# Side-chain preferences of a minibinder against an Anaeromyxobacter JAB domain protein

The target is a JAB domain-containing protein from Anaeromyxobacter, and the sequence used here may represent a single domain of it. The binding site has three parts: a helical face bearing both nonpolar and charged side chains, a neighboring helix and loop rich in aromatic residues, and a segment nearer the C-terminus where a helix gives way to a largely nonpolar loop.

Target sequence: MSVELSYGAPLLARISALCEADPEREVCGFVVRRRGLLEVEPIPNAADRYHAHDPLGFPRTSRDGYLMDPRAHLQLLQALDAEGGEVVAVWHSHVEVGASFSAKDRADALADGVPLLPGAEYLVFGVRGGKVTEARRFRFHGGDFVESPLA

Starting sequence of the 70-residue minibinder: PDYEYQYPQGDYLIVILLYKQGDGYEVLVLIYRKDEMHKGAVIRMTFTGLSRDVEEFLKDRLDYLKKKVS

Co-folded model of the target and the binder:
Amino acid sequence: MSVELSYGAPLLARISALCEADPEREVCGFVVRRRGLLEVEPIPNAADRYHAHDPLGFPRTSRDGYLMDPRAHLQLLQALDAEGGEVVAVWHSHVEVGASFSAKDRADALADGVPLLPGAEYLVFGVRGGKVTEARRFRFHGGDFVESPLA
Amino acid sequence: PDYEYQYPQGDYLIVILLYKQGDGYEVLVLIYRKDEMHKGAVIRMTFTGLSRDVEEFLKDRLDYLKKKVS
Repeated sequence: MSVELSYGAPLLARISALCEADPEREVCGFVVRRRGLLEVEPIPNAADRYHAHDPLGFPRTSRDGYLMDPRAHLQLLQALDAEGGEVVAVWHSHVEVGASFSAKDRADALADGVPLLPGAEYLVFGVRGGKVTEARRFRFHGGDFVESPLA
Repeated sequence: PDYEYQYPQGDYLIVILLYKQGDGYEVLVLIYRKDEMHKGAVIRMTFTGLSRDVEEFLKDRLDYLKKKVS
């Protein structure tokens, strides 16, 4: 049995700083394991660009949703392939609504009830008044996403 | 899914599922061991984007995955 992941305070502080640097928009990215170390990889949020192109198909903006920029996402996957790395978590921020794992967050993490990223966790950072005030950790277990302690 | 494609590669089966979303797709790529299909996919990856971005993703990832599992 694998040891459960532990996110150290410096890694969580880095994600918090990224969220606080753009506090009026959702930011997103991954936590990856590379050469035995966990690293934060921010990915630009393409939600505004996609919404502008197809507002019916992509109804959310960066104020209330995120979409990993496709080119940056693919470039990260290529880099991980070259180093034997892996994605271990997805993180994103919420603006002024707390760090709950919403129905939309659940729907985005599943296809036909099956996790899109098996074994990967989801970290949600709630930003209020320009500061991260809450951060929560979710993983798929027993047919649904359940919260576990962040630290 | 709206579309399903299957590519046998030796002892593996690569399955690509596309779920339409506006002018684009949510893509799920699954790789199974043929002799252990009941245990589920051994590799899963996902990508969401407009049709042009999805085509680029699939071209890159399919080439990579065929080499990796061959």

The binder meets this site mainly through its fourth strand and its helix. Each candidate is made from the running best and compared with it. All structures and outcomes are computational predictions for the interface, not measurements.

## The fourth strand and the target's nonpolar loop

In this model, T46K appears to leave the binder better at binding the target. The original threonine, on the fourth strand, rests against target L116. Lysine keeps that contact, also lies against target D108, and donates hydrogen bonds to the backbone of target A107 and L110. Its greater reach probably suits this spot, where a target helix runs into a loop. Contacts shift elsewhere as well, with binder L28 moving from target L116 to A111. This candidate becomes the running best.

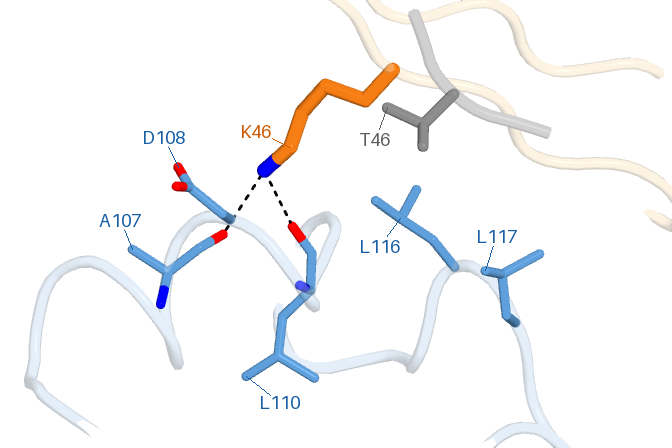
Binder mutation T46K beside target A107, D108, L110 and L116, with the old side chain in gray, the new one in orange and target residues in blue. The close-ups each come from a single predicted structure, whose polar contacts are dashed; the text goes by what most predictions agree on, which may be fewer bonds.

Per the model, K46S probably impairs recognition of the target. The variant has no reliable bound arrangement, so its contacts cannot be described. Serine is presumably too short to replace the lysine's packing against target D108 and L116 or its reach to the nearby backbone. The binder keeps K46.

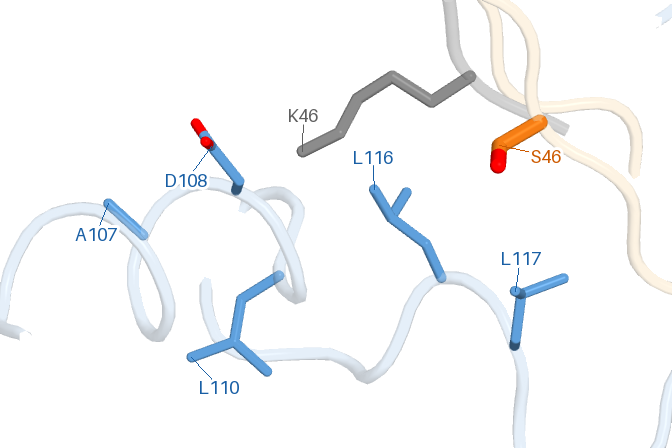
Binder mutation K46S with target A107, D108, L110 and L116.

## The end of the binder helix and target D81

The K68L variant is built from the running best and is predicted to be by far the weaker binder. K68, near the end of the binder helix, forms a salt bridge with target D81. With leucine there, the binder cannot be placed on the target with confidence. A likely reason is that an uncharged side chain offers nothing to the aspartate's carboxylate. The mutation is not kept.

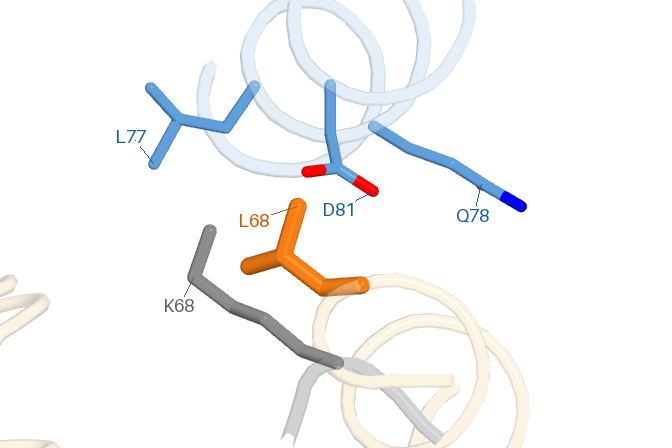
Binder mutation K68L with target L77, Q78 and D81.

With Y64A, the binder is expected to bind the target less readily. Binder Y64 sits one helical turn before K68, lying against target Q78 and hydrogen bonding to target D81. The alanine variant's position on the target is uncertain, but a methyl group can supply neither the ring's broad surface nor its hydroxyl, which may account for the decline. Tyrosine stays.

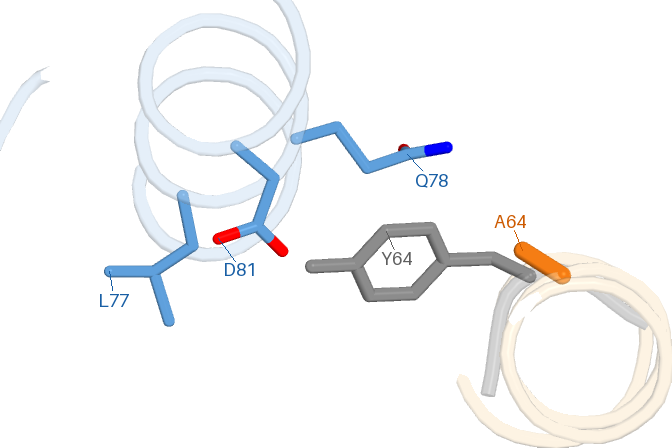
Binder mutation Y64A, laid onto the earlier design's pose, with target L77, Q78 and D81.

Bearing G22K, Y64S and K68R together, the binder is predicted to bind the target far less strongly. G22 lies in a binder loop that only grazes target D54 and G57, whereas binder Y64 and K68 both engage target D81. No dependable complex emerges for this candidate. Loss of the tyrosine is a plausible contributor, given the Y64A result, but the effects of the new lysine and arginine cannot be separated from it. None of the three is carried forward.

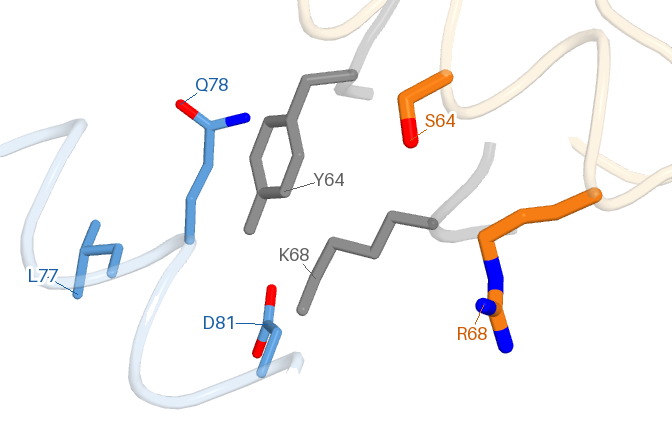
Binder mutations Y64S and K68R, laid onto the earlier design's pose, with target L77, Q78 and D81.

## The binder sheet and adjoining helix

Once K46R, G49V and R52E are introduced together, binding to the target is expected to increase greatly relative to the running best. Arginine at binder position 46 retains the contact with target L116 and the hydrogen bonds to the backbone of A107 and L110, and adds one to the backbone of D108. Further along the strand, glycine 49 scarcely meets target Y50, while the valine replacing it settles against target P70. At the start of the binder helix, R52E removes a positive charge from the vicinity of target R49, leaving a glutamate that just brushes target H53.

Around these mutations, binder F47, T48 and F57 gain contacts with target H73, Y50 and P70, respectively, and binder D53 loses its contacts with target R49, Y50 and P70. Added packing, extra hydrogen bonding and relief of charge repulsion could each contribute, so no single mutation can take the credit. All three enter the running best.

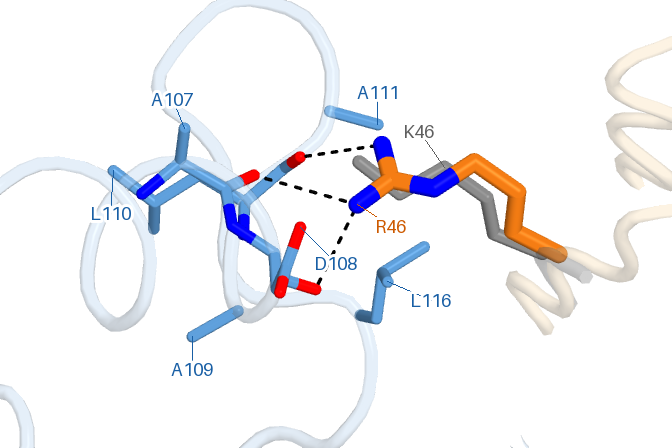
Binder mutation K46R with target A107, D108, L110 and L116.

In this model, L28E appears to make the binder worse at binding the target. L28, on the binder's third strand, sits against target A111, which the glutamate hardly reaches. A carboxylate is probably a poor match for this nonpolar patch. Binder R44 exchanges its contact with target V114 for a hydrogen bond to the backbone of A111, and binder M45 and F47 gain some packing, but these shifts evidently do not compensate. Leucine is retained.

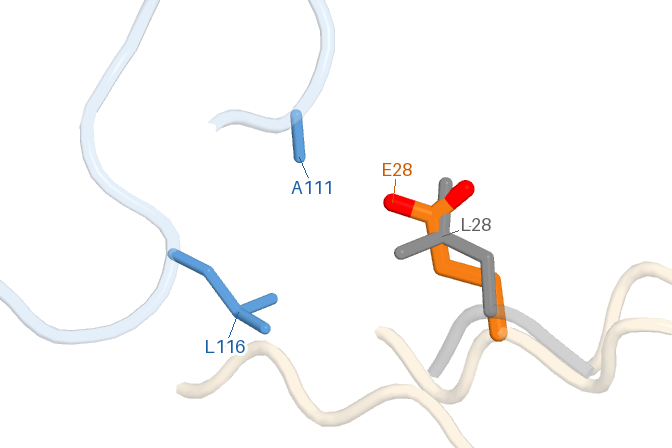
Binder mutation L28E with target A111 and L116.

Per the model, the combination of F47Q, L50N and Y64G probably impairs recognition of the target severely. In the running best, F47 covers target P70, H73 and L77, and L50 nestles among target Y50, H53 and F58. Binder Y64 lies along target L74, L77, Q78 and D81 and hydrogen bonds to the last of these. The variant yields no trustworthy docked structure. Replacing these side chains with two polar amides and a glycine likely strips away much of the buried nonpolar surface, although each mutation's share is unknown. The candidate is set aside.

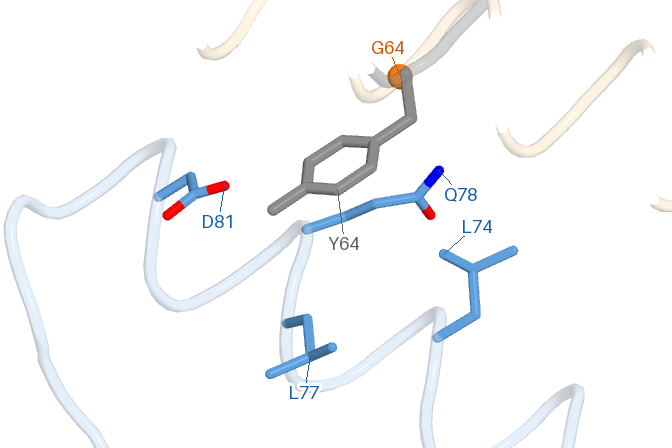
Binder mutation Y64G, laid onto the earlier design's pose, with target L74, L77, Q78 and D81.

## The junction of the fourth strand and the helix

The D53N variant, built from the running best, is computed to be neither a stronger nor a weaker binder. In this background, neither aspartate nor asparagine at this binder helix position holds a steady contact with the target, which may explain why the charge is dispensable. New contacts from binder M45 to target L77 and from binder F47 to target L74 bring no clear benefit. The running best is unchanged.

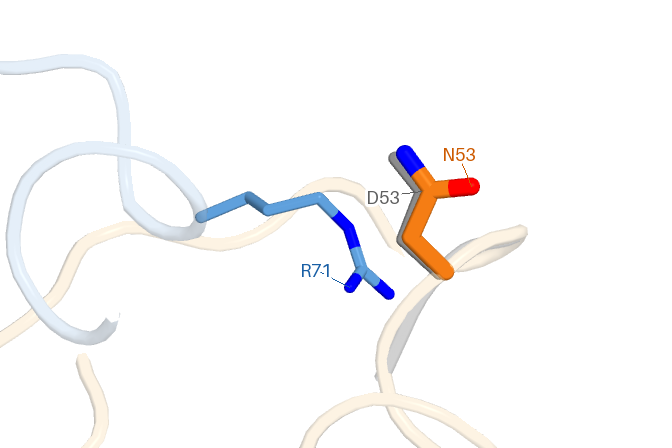
Binder mutation D53N with target R71.

With F47Y, the modelled binder binds the target less readily. Phenylalanine at this strand position contacts target P70, H73 and L77, whereas tyrosine keeps the first two and loses L77. The added hydroxyl may be hard to accommodate against this mostly nonpolar surface, even though the ring is preserved. The binder keeps F47.

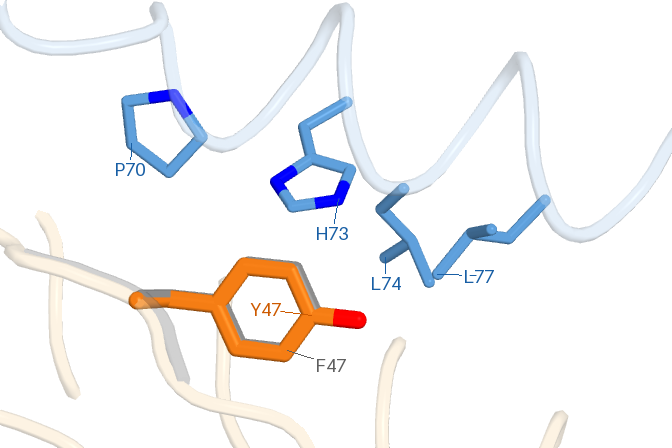
Binder mutation F47Y with target P70, H73, L74 and L77.

Bearing E52D, the binder is predicted to bind the target with essentially unchanged strength. Both acidic side chains make only glancing contact with target H53, so shortening the residue by one methylene appears to disturb little. The mutation is not adopted.

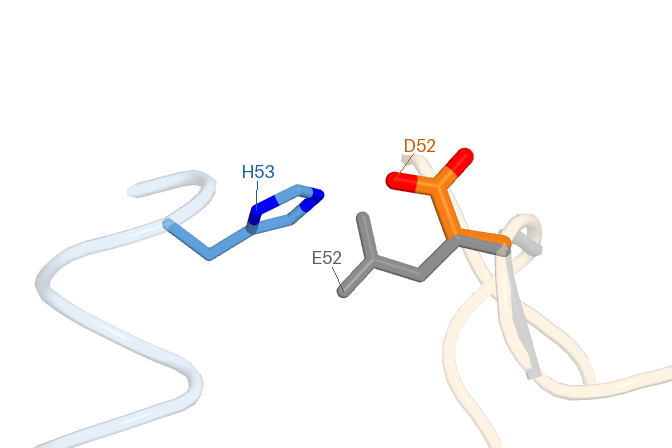
Binder mutation E52D with target H53.

Once E52W is introduced, binding is expected to stay about level with the running best. Despite its size, tryptophan only skims target H53, as the glutamate does, and a salt bridge appears between binder D53 and target R71. Tolerance of both acids and a large neutral ring suggests that binder position 52 is peripheral and does not require a negative charge. Glutamate remains.

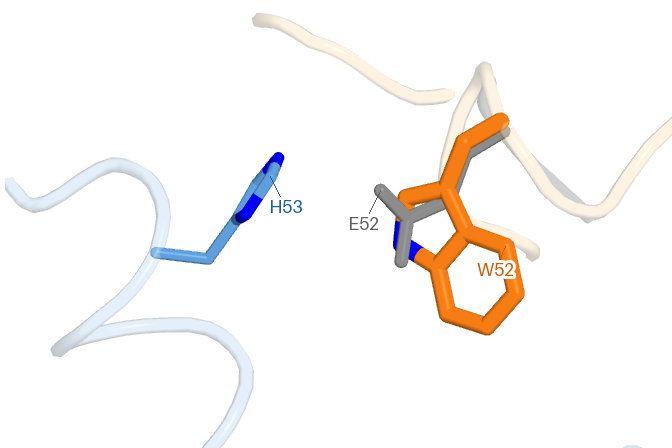
Binder mutation E52W with target H53.

## The binder loop, mid-helix and sheet

In this model, D23E, L28A and R61K together appear to leave the binder worse at binding the target. In the binder loop, E23 keeps the aspartate's packing and backbone hydrogen bond with target D54 but loses both the hydrogen bond and the packing with target H53. Binder A28 lacks the leucine's contact with target A111, while K61, in the binder helix, lies against target L74 as the arginine does. Binder L50 also loses touch with target F58. The lost contacts offer a plausible explanation, though no mutation is isolated here. All three are dropped.

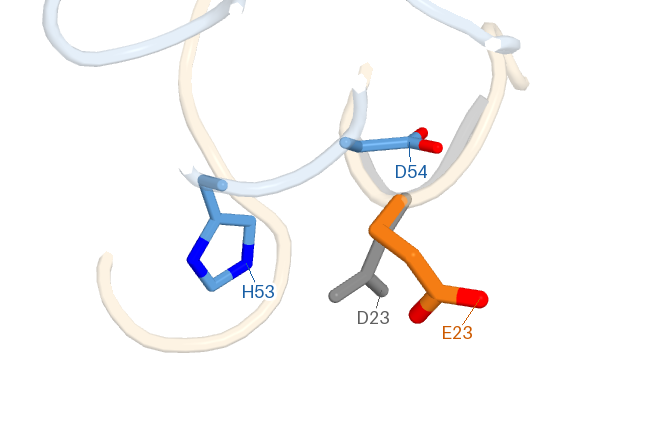
Binder mutation D23E with target H53 and D54.

Per the model, E56K probably leaves recognition of the target intact. E56, in the binder helix, forms a salt bridge with target R71, and the lysine has only marginal contact with that residue. This ion pair seems to contribute little, perhaps because flexible charged side chains can turn toward water instead. The running best retains E56.

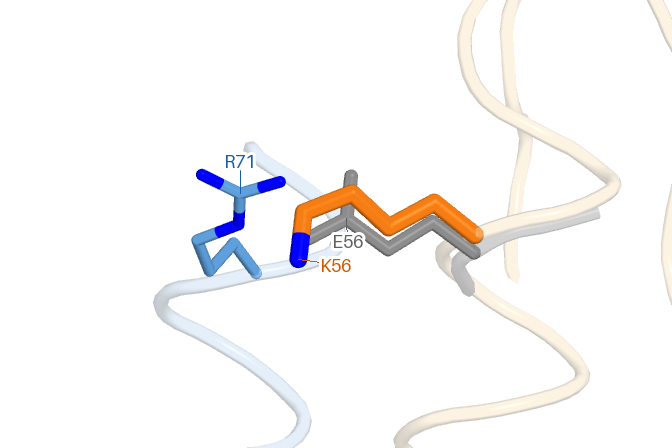
Binder mutation E56K with target R71.

The R61L variant is built from the running best and is predicted to be much the stronger binder. Arginine at this mid-helix position rests on target L74, yet leucine makes only slight contact there, so its own contacts do not explain the gain. Elsewhere, binder M45, F47 and D60 gain packing against target L77, L74 and R71, respectively. Removing a long, charged side chain may let the nonpolar surfaces fit together better. That inference is tentative, since the same M45 and F47 contacts appear with L28E and D53N without an improvement. This candidate becomes the running best.

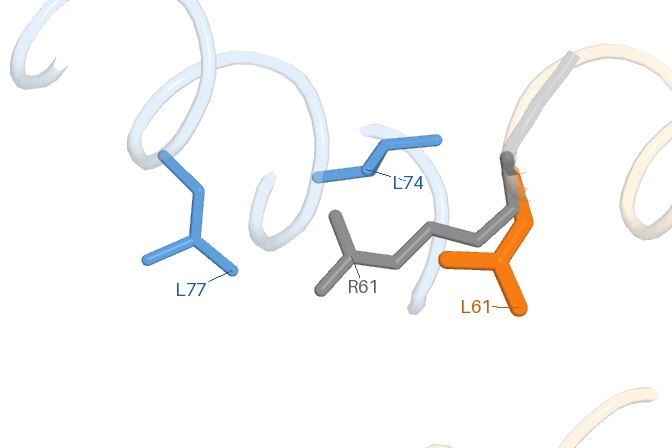
Binder mutation R61L with target L74 and L77.

With R46M, the binder is expected to bind the target much as before. Methionine preserves the contact with target L116 but gives up the arginine's hydrogen bonds to the backbone of target A107, D108 and L110. Taken with the threonine, serine and lysine results, this suggests that length and packing matter at binder position 46, and that the hydrogen bonds are replaceable, at least in this background. Arginine is kept.

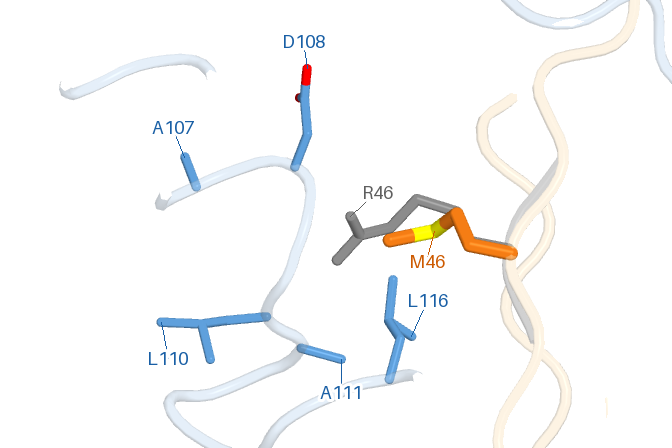
Binder mutation R46M with target A107, D108, L110 and L116.

## The whole interface

The best design overall is the R61L candidate, which differs from the start by T46R, G49V, R52E and R61L. Its interface is modelled with confidence, and it is predicted to bind far better than the starting design.

Final sequence: PDYEYQYPQGDYLIVILLYKQGDGYEVLVLIYRKDEMHKGAVIRMRFTVLSEDVEEFLKDLLDYLKKKVS

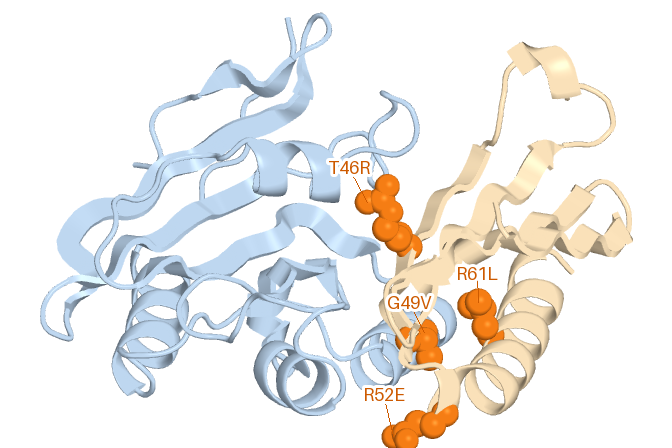
The whole final complex, with the target in pale blue, the binder in pale orange and side chains that differ from the start as orange spheres.

Against the target's helical face, the predictions favor nonpolar and aromatic cover over P70, H73, L74 and L77, supplied here by binder M45, F47, V49, F57 and Y64. They prefer phenylalanine to tyrosine at binder position 47 and strongly prefer leucine to arginine at 61. Beside target D81, they favor keeping the tyrosine at binder position 64 and the salt-bridging lysine at 68.

At the target's nonpolar loop, the predictions favor a long side chain such as arginine, lysine or methionine at binder position 46, and leucine over glutamate at 28. At the aromatic patch of target Y50, H53 and F58, the best design retains binder D23 and L50, though these are varied only alongside other mutations. Binder V49 and the removal of arginine from position 52 are likewise supported only as part of a combination. Binder positions 52, 53 and 56 tolerate each single mutation tried. The changes the predictions argue against are short side chains at binder positions 46 and 64, added polarity at 28 and 47, and a nonpolar replacement for the lysine at 68.